Designing a minibinder against cellular retinoic acid binding protein 2

A protein surface that mixes hydrocarbon side chains with charges and exposed backbone poses a chemical problem: a binder must displace water from it while compensating for the polar groups it buries. This site on cellular retinoic acid binding protein 2 presented such a mixture, spread over helices, strands and loops.

The target sequence was: MNPGWSGESFLLELSSNINCLRLVPGVNVMLRKIAVAAASKPAVEIKQDGESFYIKTSTTVRTTEINFKIGEEFEEQTVDGRPCKSLARWESDNKMVCDQRLLKGEGPKTGWTREMTNDGELILTMMADNVVCTRIYVRE

The starting design was a helical minibinder of 68 residues: QDIFDEAIKILKKIYKKRVEEYRRLGMGGELIKKIREMILAYMLFFASLGFDVKEFRKKAEKFLKEIQ

A model of the two together, with the target as the first chain:
Amino acid sequence: MNPGWSGESFLLELSSNINCLRLVPGVNVMLRKIAVAAASKPAVEIKQDGESFYIKTSTTVRTTEINFKIGEEFEEQTVDGRPCKSLARWESDNKMVCDQRLLKGEGPKTGWTREMTNDGELILTMMADNVVCTRIYVRE
Amino acid sequence: QDIFDEAIKILKKIYKKRVEEYRRLGMGGELIKKIREMILAYMLFFASLGFDVKEFRKKAEKFLKEIQ
Repeated sequence: MNPGWSGESFLLELSSNINCLRLVPGVNVMLRKIAVAAASKPAVEIKQDGESFYIKTSTTVRTTEINFKIGEEFEEQTVDGRPCKSLARWESDNKMVCDQRLLKGEGPKTGWTREMTNDGELILTMMADNVVCTRIYVRE
Repeated sequence: QDIFDEAIKILKKIYKKRVEEYRRLGMGGELIKKIREMILAYMLFFASLGFDVKEFRKKAEKFLKEIQ
């Protein structure tokens, strides 16, 4: 069990590791600058009790909260905003992987991973079909 | 939020002529697949910053219908 997940606020480290585009051309550079400026103070708060997790993800434009237990389905929204069932499982001591299925209709195949590095960084990876976006948060 | 409208305008500008050309060559499906992947990339980028992308998804779906 990983005791390093709980009780800390994490801030987004805006690095070159955000790879939202795998096609040429990429996300427009000016649009990226505008969006980053508008969505300030990105933060993550995690509380862990055994296999149960509370994760609050916030910026000045939005706050979301999920509560789940490893191995038990829970409801959330996919990255493209559709209601889904999520199922998180441990891939390793420090990494959980979440598979998702839509409640209604069809759409891209989605999922996410969250990994805590030895340096205390939180790596969030979001996937939609063959497109991947990675964010790295550091402890305050 | 006007940033979603700006993203759709950019995508339209990039792909408007190419839709006509690809359709004439019988390659419309291939271009639509590329456009869908670009839309997903914008969506993931916005979502990664915490934006609620439901409105963007709706605008993008409308755009995709218009070019199909």

Every structure and binding outcome here was predicted from a modelled interface, and none was measured. Each design was made from, and compared with, the best one so far, called the parent sequence.

1. The first design changed Lys34 to Thr and Leu40 to Lys in the binder's second helix. Lys34 had no steady partner, while Leu40 lay against target Pro108, Ala128, Asp129 and Val131. The model said the swaps greatly weakened the interface. No reliable bound structure emerged, so contacts could not explain the loss, although placing a charge in a largely nonpolar patch was a plausible cause.

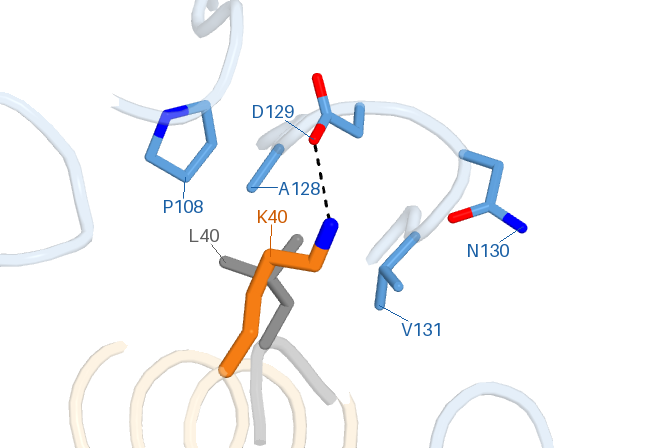
Binder Leu40 to Lys, with the old side chain in gray, the new one in orange, and target Pro108, Ala128, Asp129 and Val131 in blue. The close-ups each come from a single predicted structure, whose polar contacts are dashed; the text counts only contacts that most of the models share.

2. In the same helix, Tyr42 to Phe was paired with Met43 to Ser. The tyrosine had touched target Val27 and Leu31, and the methionine target Asp80. With these swaps, the binder was predicted to bind better, and it became the parent sequence. Phe42 met target Leu21 and Leu31, while Ser43 only grazed Asp80. A ring without a hydroxyl may have suited the leucines, but neither swap was tested alone.

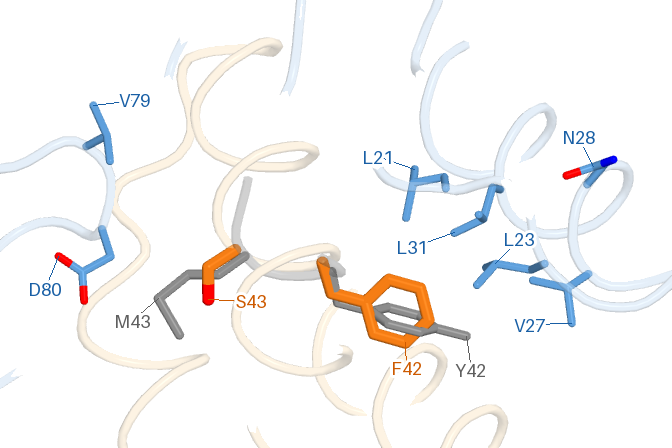
Binder Tyr42 to Phe and Met43 to Ser, with target Leu21, Val27, Leu31 and Asp80.

3. This design combined Phe42 to Leu with Phe51 to Val. Phe42 had rested on target Leu21 and Leu31; Phe51, in the loop after the second helix, had touched target Ala38 and made a backbone hydrogen bond to Arg62. The variant's predicted grip was looser than before. Leu42 met target Met30 instead, and Val51 kept only the hydrogen bond. Losing aromatic surface at either position could have been responsible.

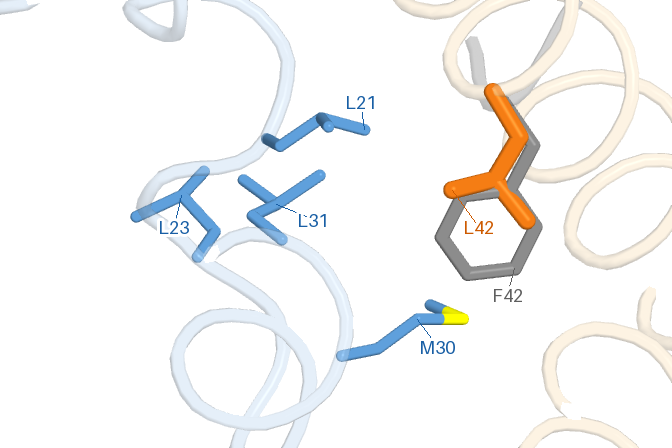
Binder Phe42 to Leu, with target Leu21, Met30 and Leu31.

4. Leu49 to Phe enlarged a residue at the end of the second helix that had touched target Ala35. The swap was computed to be unfavorable for binding. Phe49 reached target Leu12, Ile34 and Pro42, but binder Phe51 lost its backbone hydrogen bond to target Arg62. The bulkier ring may have gained its contacts by displacing the neighboring loop.

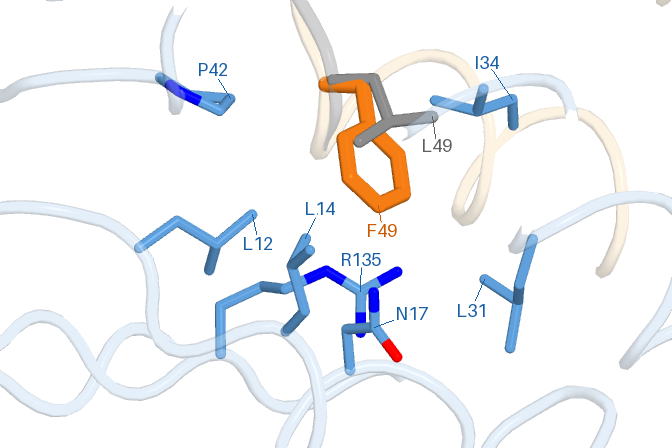
Binder Leu49 to Phe, with target Leu12, Ile34 and Pro42.

5. Ala41 to Val and Leu49 to Thr replaced second-helix residues that had touched target Cys20 and Ala35, respectively. Applied to the parent sequence, the pair disfavored binding in the model. Val41 met target Ile18 and Val131, whereas Thr49 only brushed target Ile34, Ala38, Thr59 and Arg135. Poorer nonpolar packing at position 49 or crowding at 41 could have explained the loss.

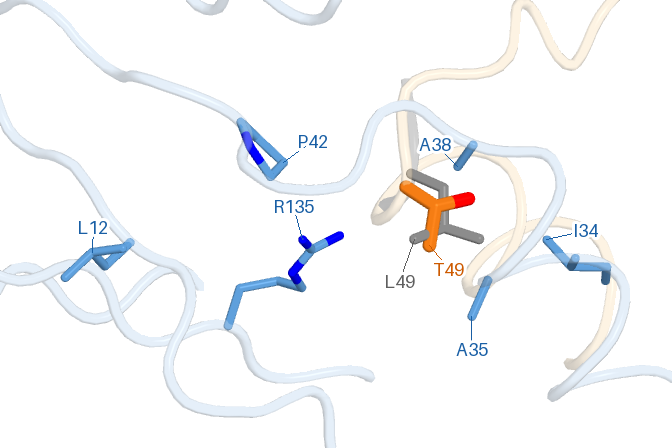
Binder Leu49 to Thr, with target Ile34, Ala35, Ala38 and Arg135.

6. Leu40 to Tyr altered the side chain that sat against target Pro108, Ala128 and Val131. By the model's reckoning, the variant was a far weaker binder than the parent sequence. Tyr40 kept those neighbors and added Asp129, while binder Phe42 lost target Leu31 and binder Leu44 lost target Met127. These changes hardly explained so large a loss, though the big, polar-tipped ring may have unseated the helix.

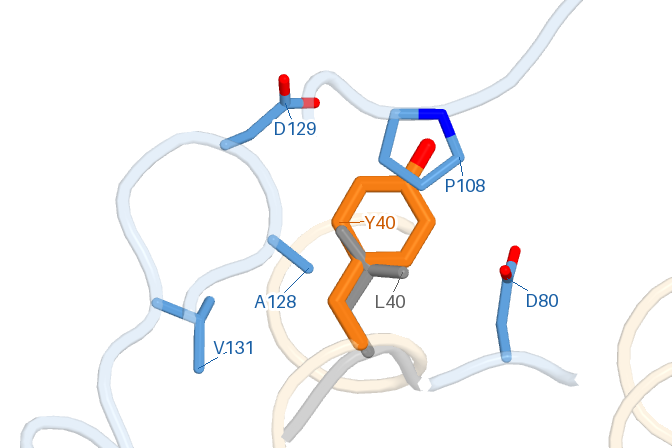
Binder Leu40 to Tyr, with target Pro108, Ala128, Asp129 and Val131.

7. Phe45 to Val in the second helix accompanied Val53 to Thr in the third. Phe45 had contacted target Ile18, Leu21 and Leu31, and Val53 target Asp80. The model said the swaps strengthened the interface, and both were carried forward. Val45 retained Ile18 and Leu31, while Thr53 formed hydrogen bonds to the backbone of target Val79 and Gly81. Threonine resembles valine in shape but carries a hydroxyl, which probably satisfied that backbone without adding bulk.

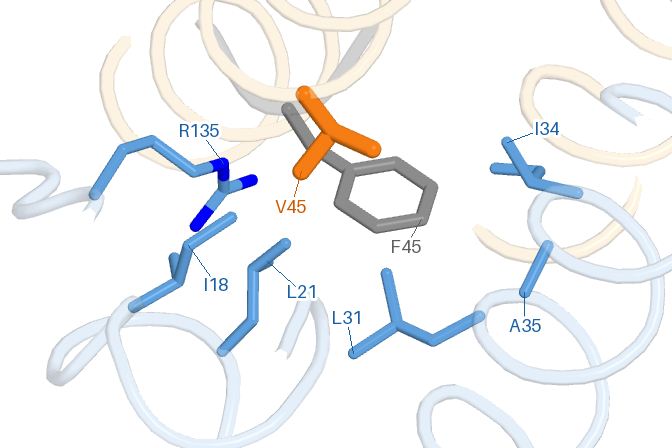
Binder Phe45 to Val, with target Ile18, Leu21 and Leu31.

8. Ala47 to Tyr replaced a small second-helix residue that lay against target Val79. With this swap, the binder ended up binding better in the prediction, and it became the parent sequence. Tyr47 kept Val79 and extended to target Met126; elsewhere, binder Ile3, Ile14 and Leu49 gained contacts with target Lys33, Pro25 and Ala38, respectively. The ring probably covered nonpolar surface that a methyl group could not reach.

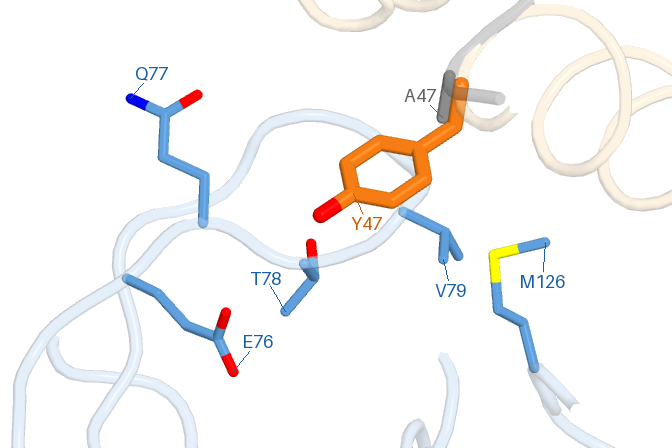
Binder Ala47 to Tyr, with target Val79 and Met126.

9. Phe42 to Leu and Phe51 to Val were next applied to this parent sequence, in which Phe42 touched target Leu21, Val24, Val27 and Met30, and Phe51 touched target Ala37. The variant's modelled grip was looser than before. Leu42 held only Met30, and Val51 scarcely reached target Arg62. Leucine seemed too small to span the hydrophobic cluster, although its effect could not be separated from that of the loop swap.

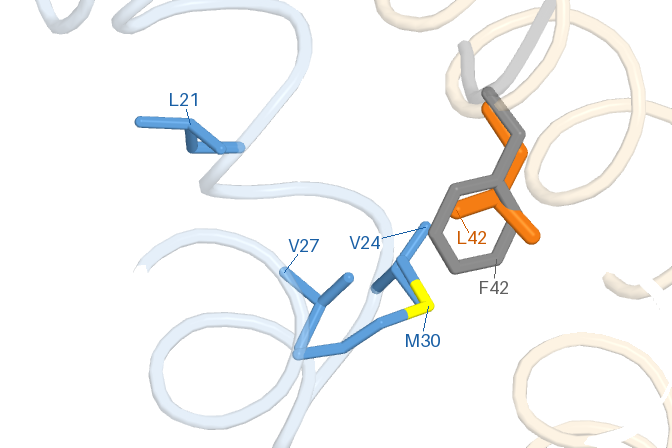
Binder Phe42 to Leu, with target Leu21, Val24, Val27 and Met30.

10. Ala41 to Trp and Phe51 to Trp changed the residues facing target Cys20 and Ala37, respectively. The pair was predicted to be unfavorable for binding. Trp41 hydrogen-bonded to target Ser16 and touched Ile18, Cys20 and Val131, while Trp51 met target Ala37 and Val61. Binder Phe42, however, lost target Leu21 and Val24, suggesting that the added bulk disturbed existing packing.

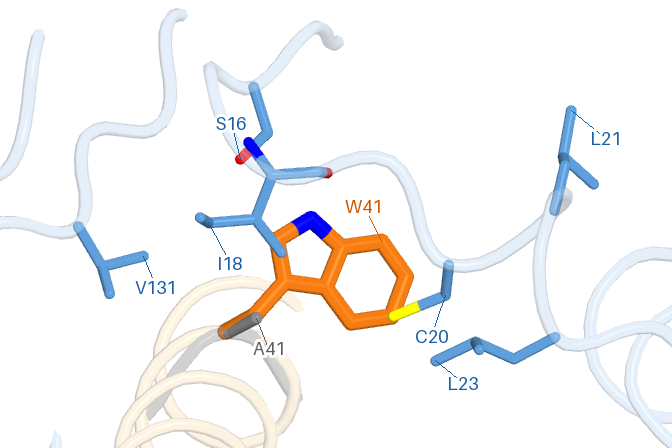
Binder Ala41 to Trp, with target Ser16, Ile18, Cys20 and Val131.

11. Arg57 to Tyr changed a third-helix residue that had hydrogen-bonded to the backbone of target Asp80 and lain against both Asp80 and the like-charged Arg82. Applied to the parent sequence, the swap strongly disfavored predicted binding. Tyr57 still touched and hydrogen-bonded to Asp80, but the bond to its backbone and the Arg82 contact were gone. Arginine's reach and its charge beside the aspartate probably outweighed any repulsion from Arg82.

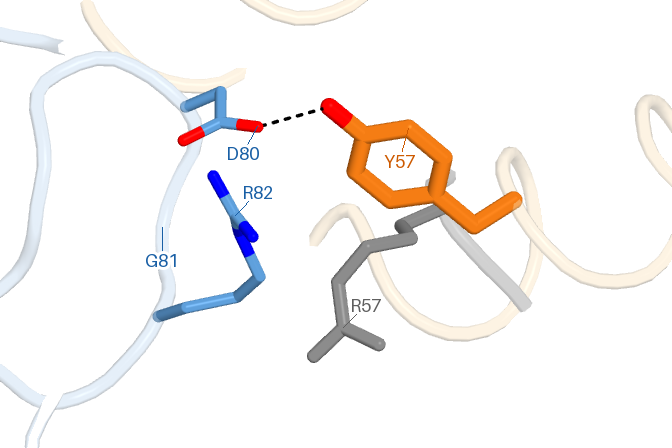
Binder Arg57 to Tyr, with target Asp80, Gly81 and Arg82.

12. Glu37 to Ile and Leu44 to Asp both fell in the second helix. Glu37 had skimmed target Asn130 and Val131, whereas Leu44 sat among target Val79, Met126, Val131, Val132 and Cys133. By the model's reckoning, the variant was a much weaker binder. Ile37 remained peripheral; Asp44 formed a salt bridge and a backbone hydrogen bond with target Arg135 but lost Met126, Val131 and Val132. Burying a carboxylate probably cost more than the salt bridge repaid, though this swap was not isolated.

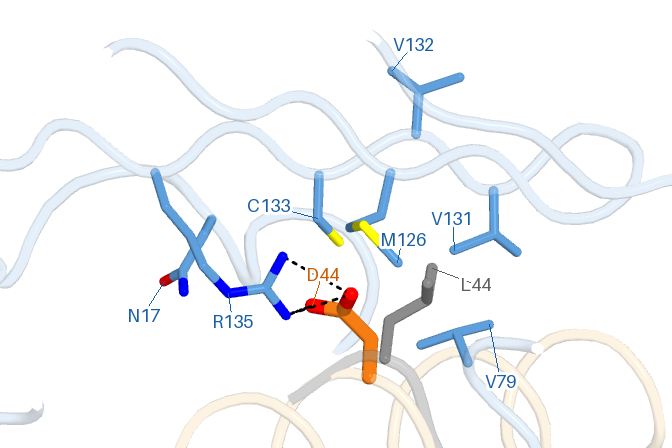
Binder Leu44 to Asp, with target Val79, Met126, Val131, Cys133 and Arg135.

13. Thr53 to Asp replaced the residue that hydrogen-bonded to the backbone of target Val79 and Gly81 and rested on Asp80. The model said the swap greatly weakened the interface. Asp53 made neither bond and only just reached Asp80. A carboxylate cannot donate a hydrogen bond as a hydroxyl does, and the neighboring target acid probably repelled it.

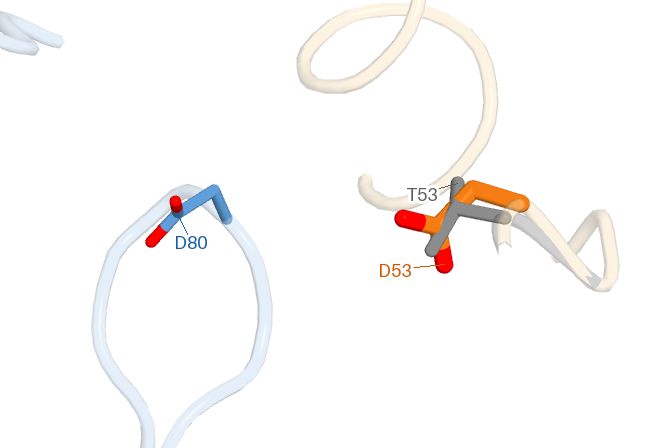
Binder Thr53 to Asp beside target Asp80, with the old binder laid onto the new pose.

14. Leu40 to Glu was combined with Phe51 to Trp. Leu40 had touched target Pro108, Ala128, Asp129 and Val131, and Phe51 target Ala37. With these swaps, the binder was expected to bind far worse. Glu40 kept only Pro108 and Ala128 and came near the like charge of target Asp80, while Trp51 grazed target Val61 and Arg62. Repulsion and lost packing at position 40 were likely causes, although the tryptophan may have contributed.

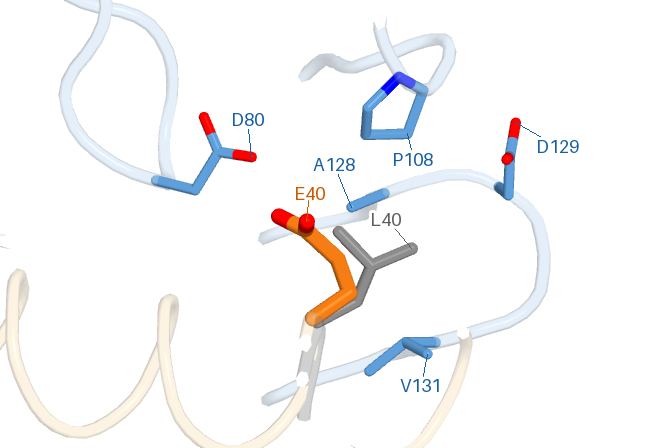
Binder Leu40 to Glu, with target Asp80, Pro108, Ala128 and Val131.

15. Thr53 to Val restored the starting residue where threonine had bonded to the backbone of target Val79 and Gly81. The variant's computed grip was much looser than before. Val53 lay against target Asp80 and Gly81 without hydrogen bonds. Because this swap simply exchanged a hydroxyl for a methyl group, it gave the clearest evidence that the hydroxyl mattered.

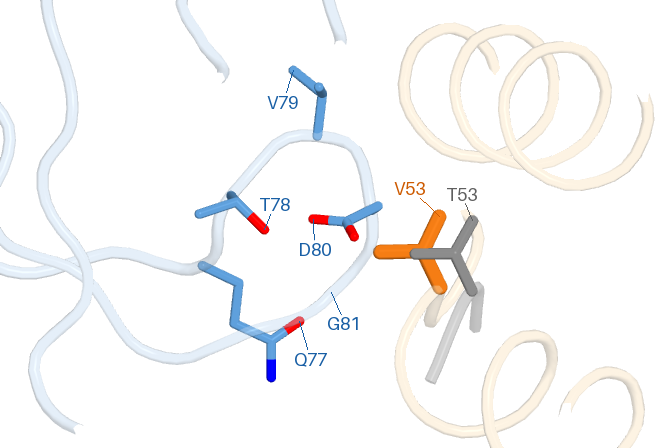
Binder Thr53 to Val, with target Val79, Asp80 and Gly81.

16. Gly50 to Asn and Phe51 to Asp altered the binder's loop. Gly50 had lightly touched target Thr59, Val61 and Arg62, and Phe51 had rested on target Ala37. The pair was predicted to be about neutral for binding and was not carried forward. Asn50 hydrogen-bonded to target Thr64 and the backbone of Thr57 and Arg62, while the Asp51 backbone bonded to Arg62. These bonds may merely have offset lost packing and the cost of shedding water.

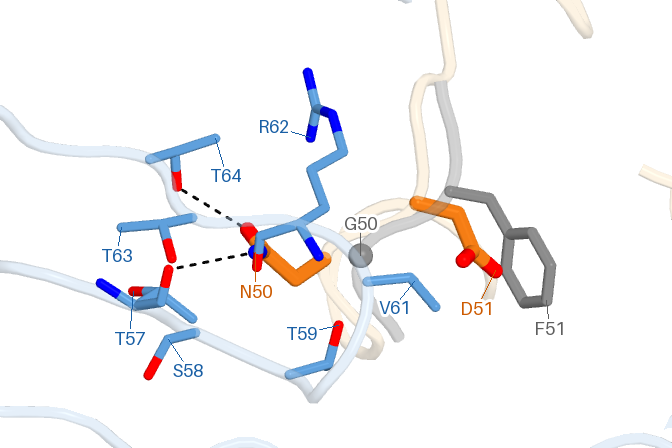
Binder Gly50 to Asn and Phe51 to Asp, with target Thr57, Arg62 and Thr64.

17. Phe51 to Val was paired with Thr53 to Tyr. Phe51 had touched target Ala37, and Thr53 had bonded to the backbone of target Val79 and Gly81. Applied to the parent sequence, the swaps strongly disfavored binding in the model. Val51 only brushed target Ala38, while Tyr53 bonded to the backbone of target Asp80 and Gly81. A hydroxyl on so long a side chain probably fitted differently from threonine's, though the two swaps were not separated.

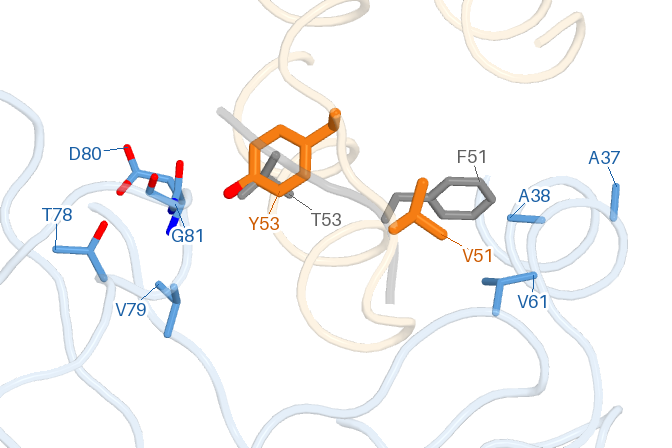
Binder Thr53 to Tyr and Phe51 to Val, with target Ala37, Ala38, Val79, Asp80 and Gly81.

Design 8 was the best overall, with a confidently modelled interface and far better predicted binding than the start. It carried Tyr42 to Phe, Met43 to Ser, Phe45 to Val, Ala47 to Tyr and Val53 to Thr.

Its sequence was: QDIFDEAIKILKKIYKKRVEEYRRLGMGGELIKKIREMILAFSLVFYSLGFDTKEFRKKAEKFLKEIQ

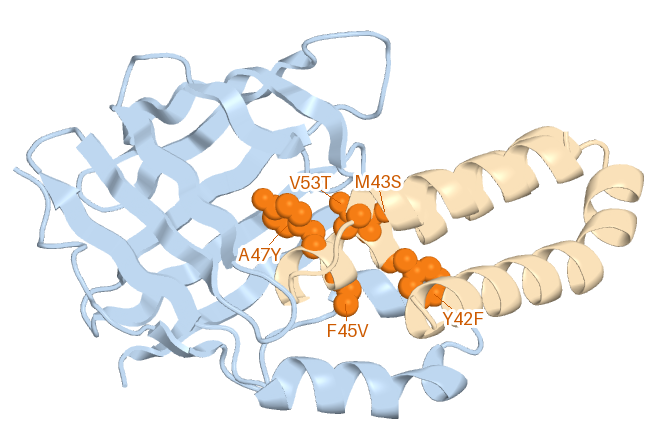
The whole final complex, with the target in pale blue, the binder in pale orange, and side chains that differ from the start as orange spheres.

The predictions favored a closely fitted hydrophobic face on the binder's second helix. Leu40 lay against target Pro108 and Ala128, Leu44 and the large ring of Tyr47 against target Val79 and Met126, and Phe42 across target Leu21, Val24, Val27 and Met30. Small residues at binder positions 41, 43 and 45 and leucine at 49 completed this face, although the small residues were only tested in paired swaps. Around target Asp80, the predictions favored well-placed hydrogen-bond donors from the binder's third helix: a short, hydroxyl-bearing threonine at 53 and arginine at 57.

The predictions disfavored designs with charge at binder positions 40 or 44, tyrosine at 40 or 57, extra bulk at 41 or 49, smaller aliphatic residues at 42 and 51 together, or any tested replacement of Thr53. The loop at 50 and 51 accepted a polar pair without gain. New contacts alone did not ensure better predicted binding, and they seemed to help most when the central packing and hydrogen bonds stayed in place.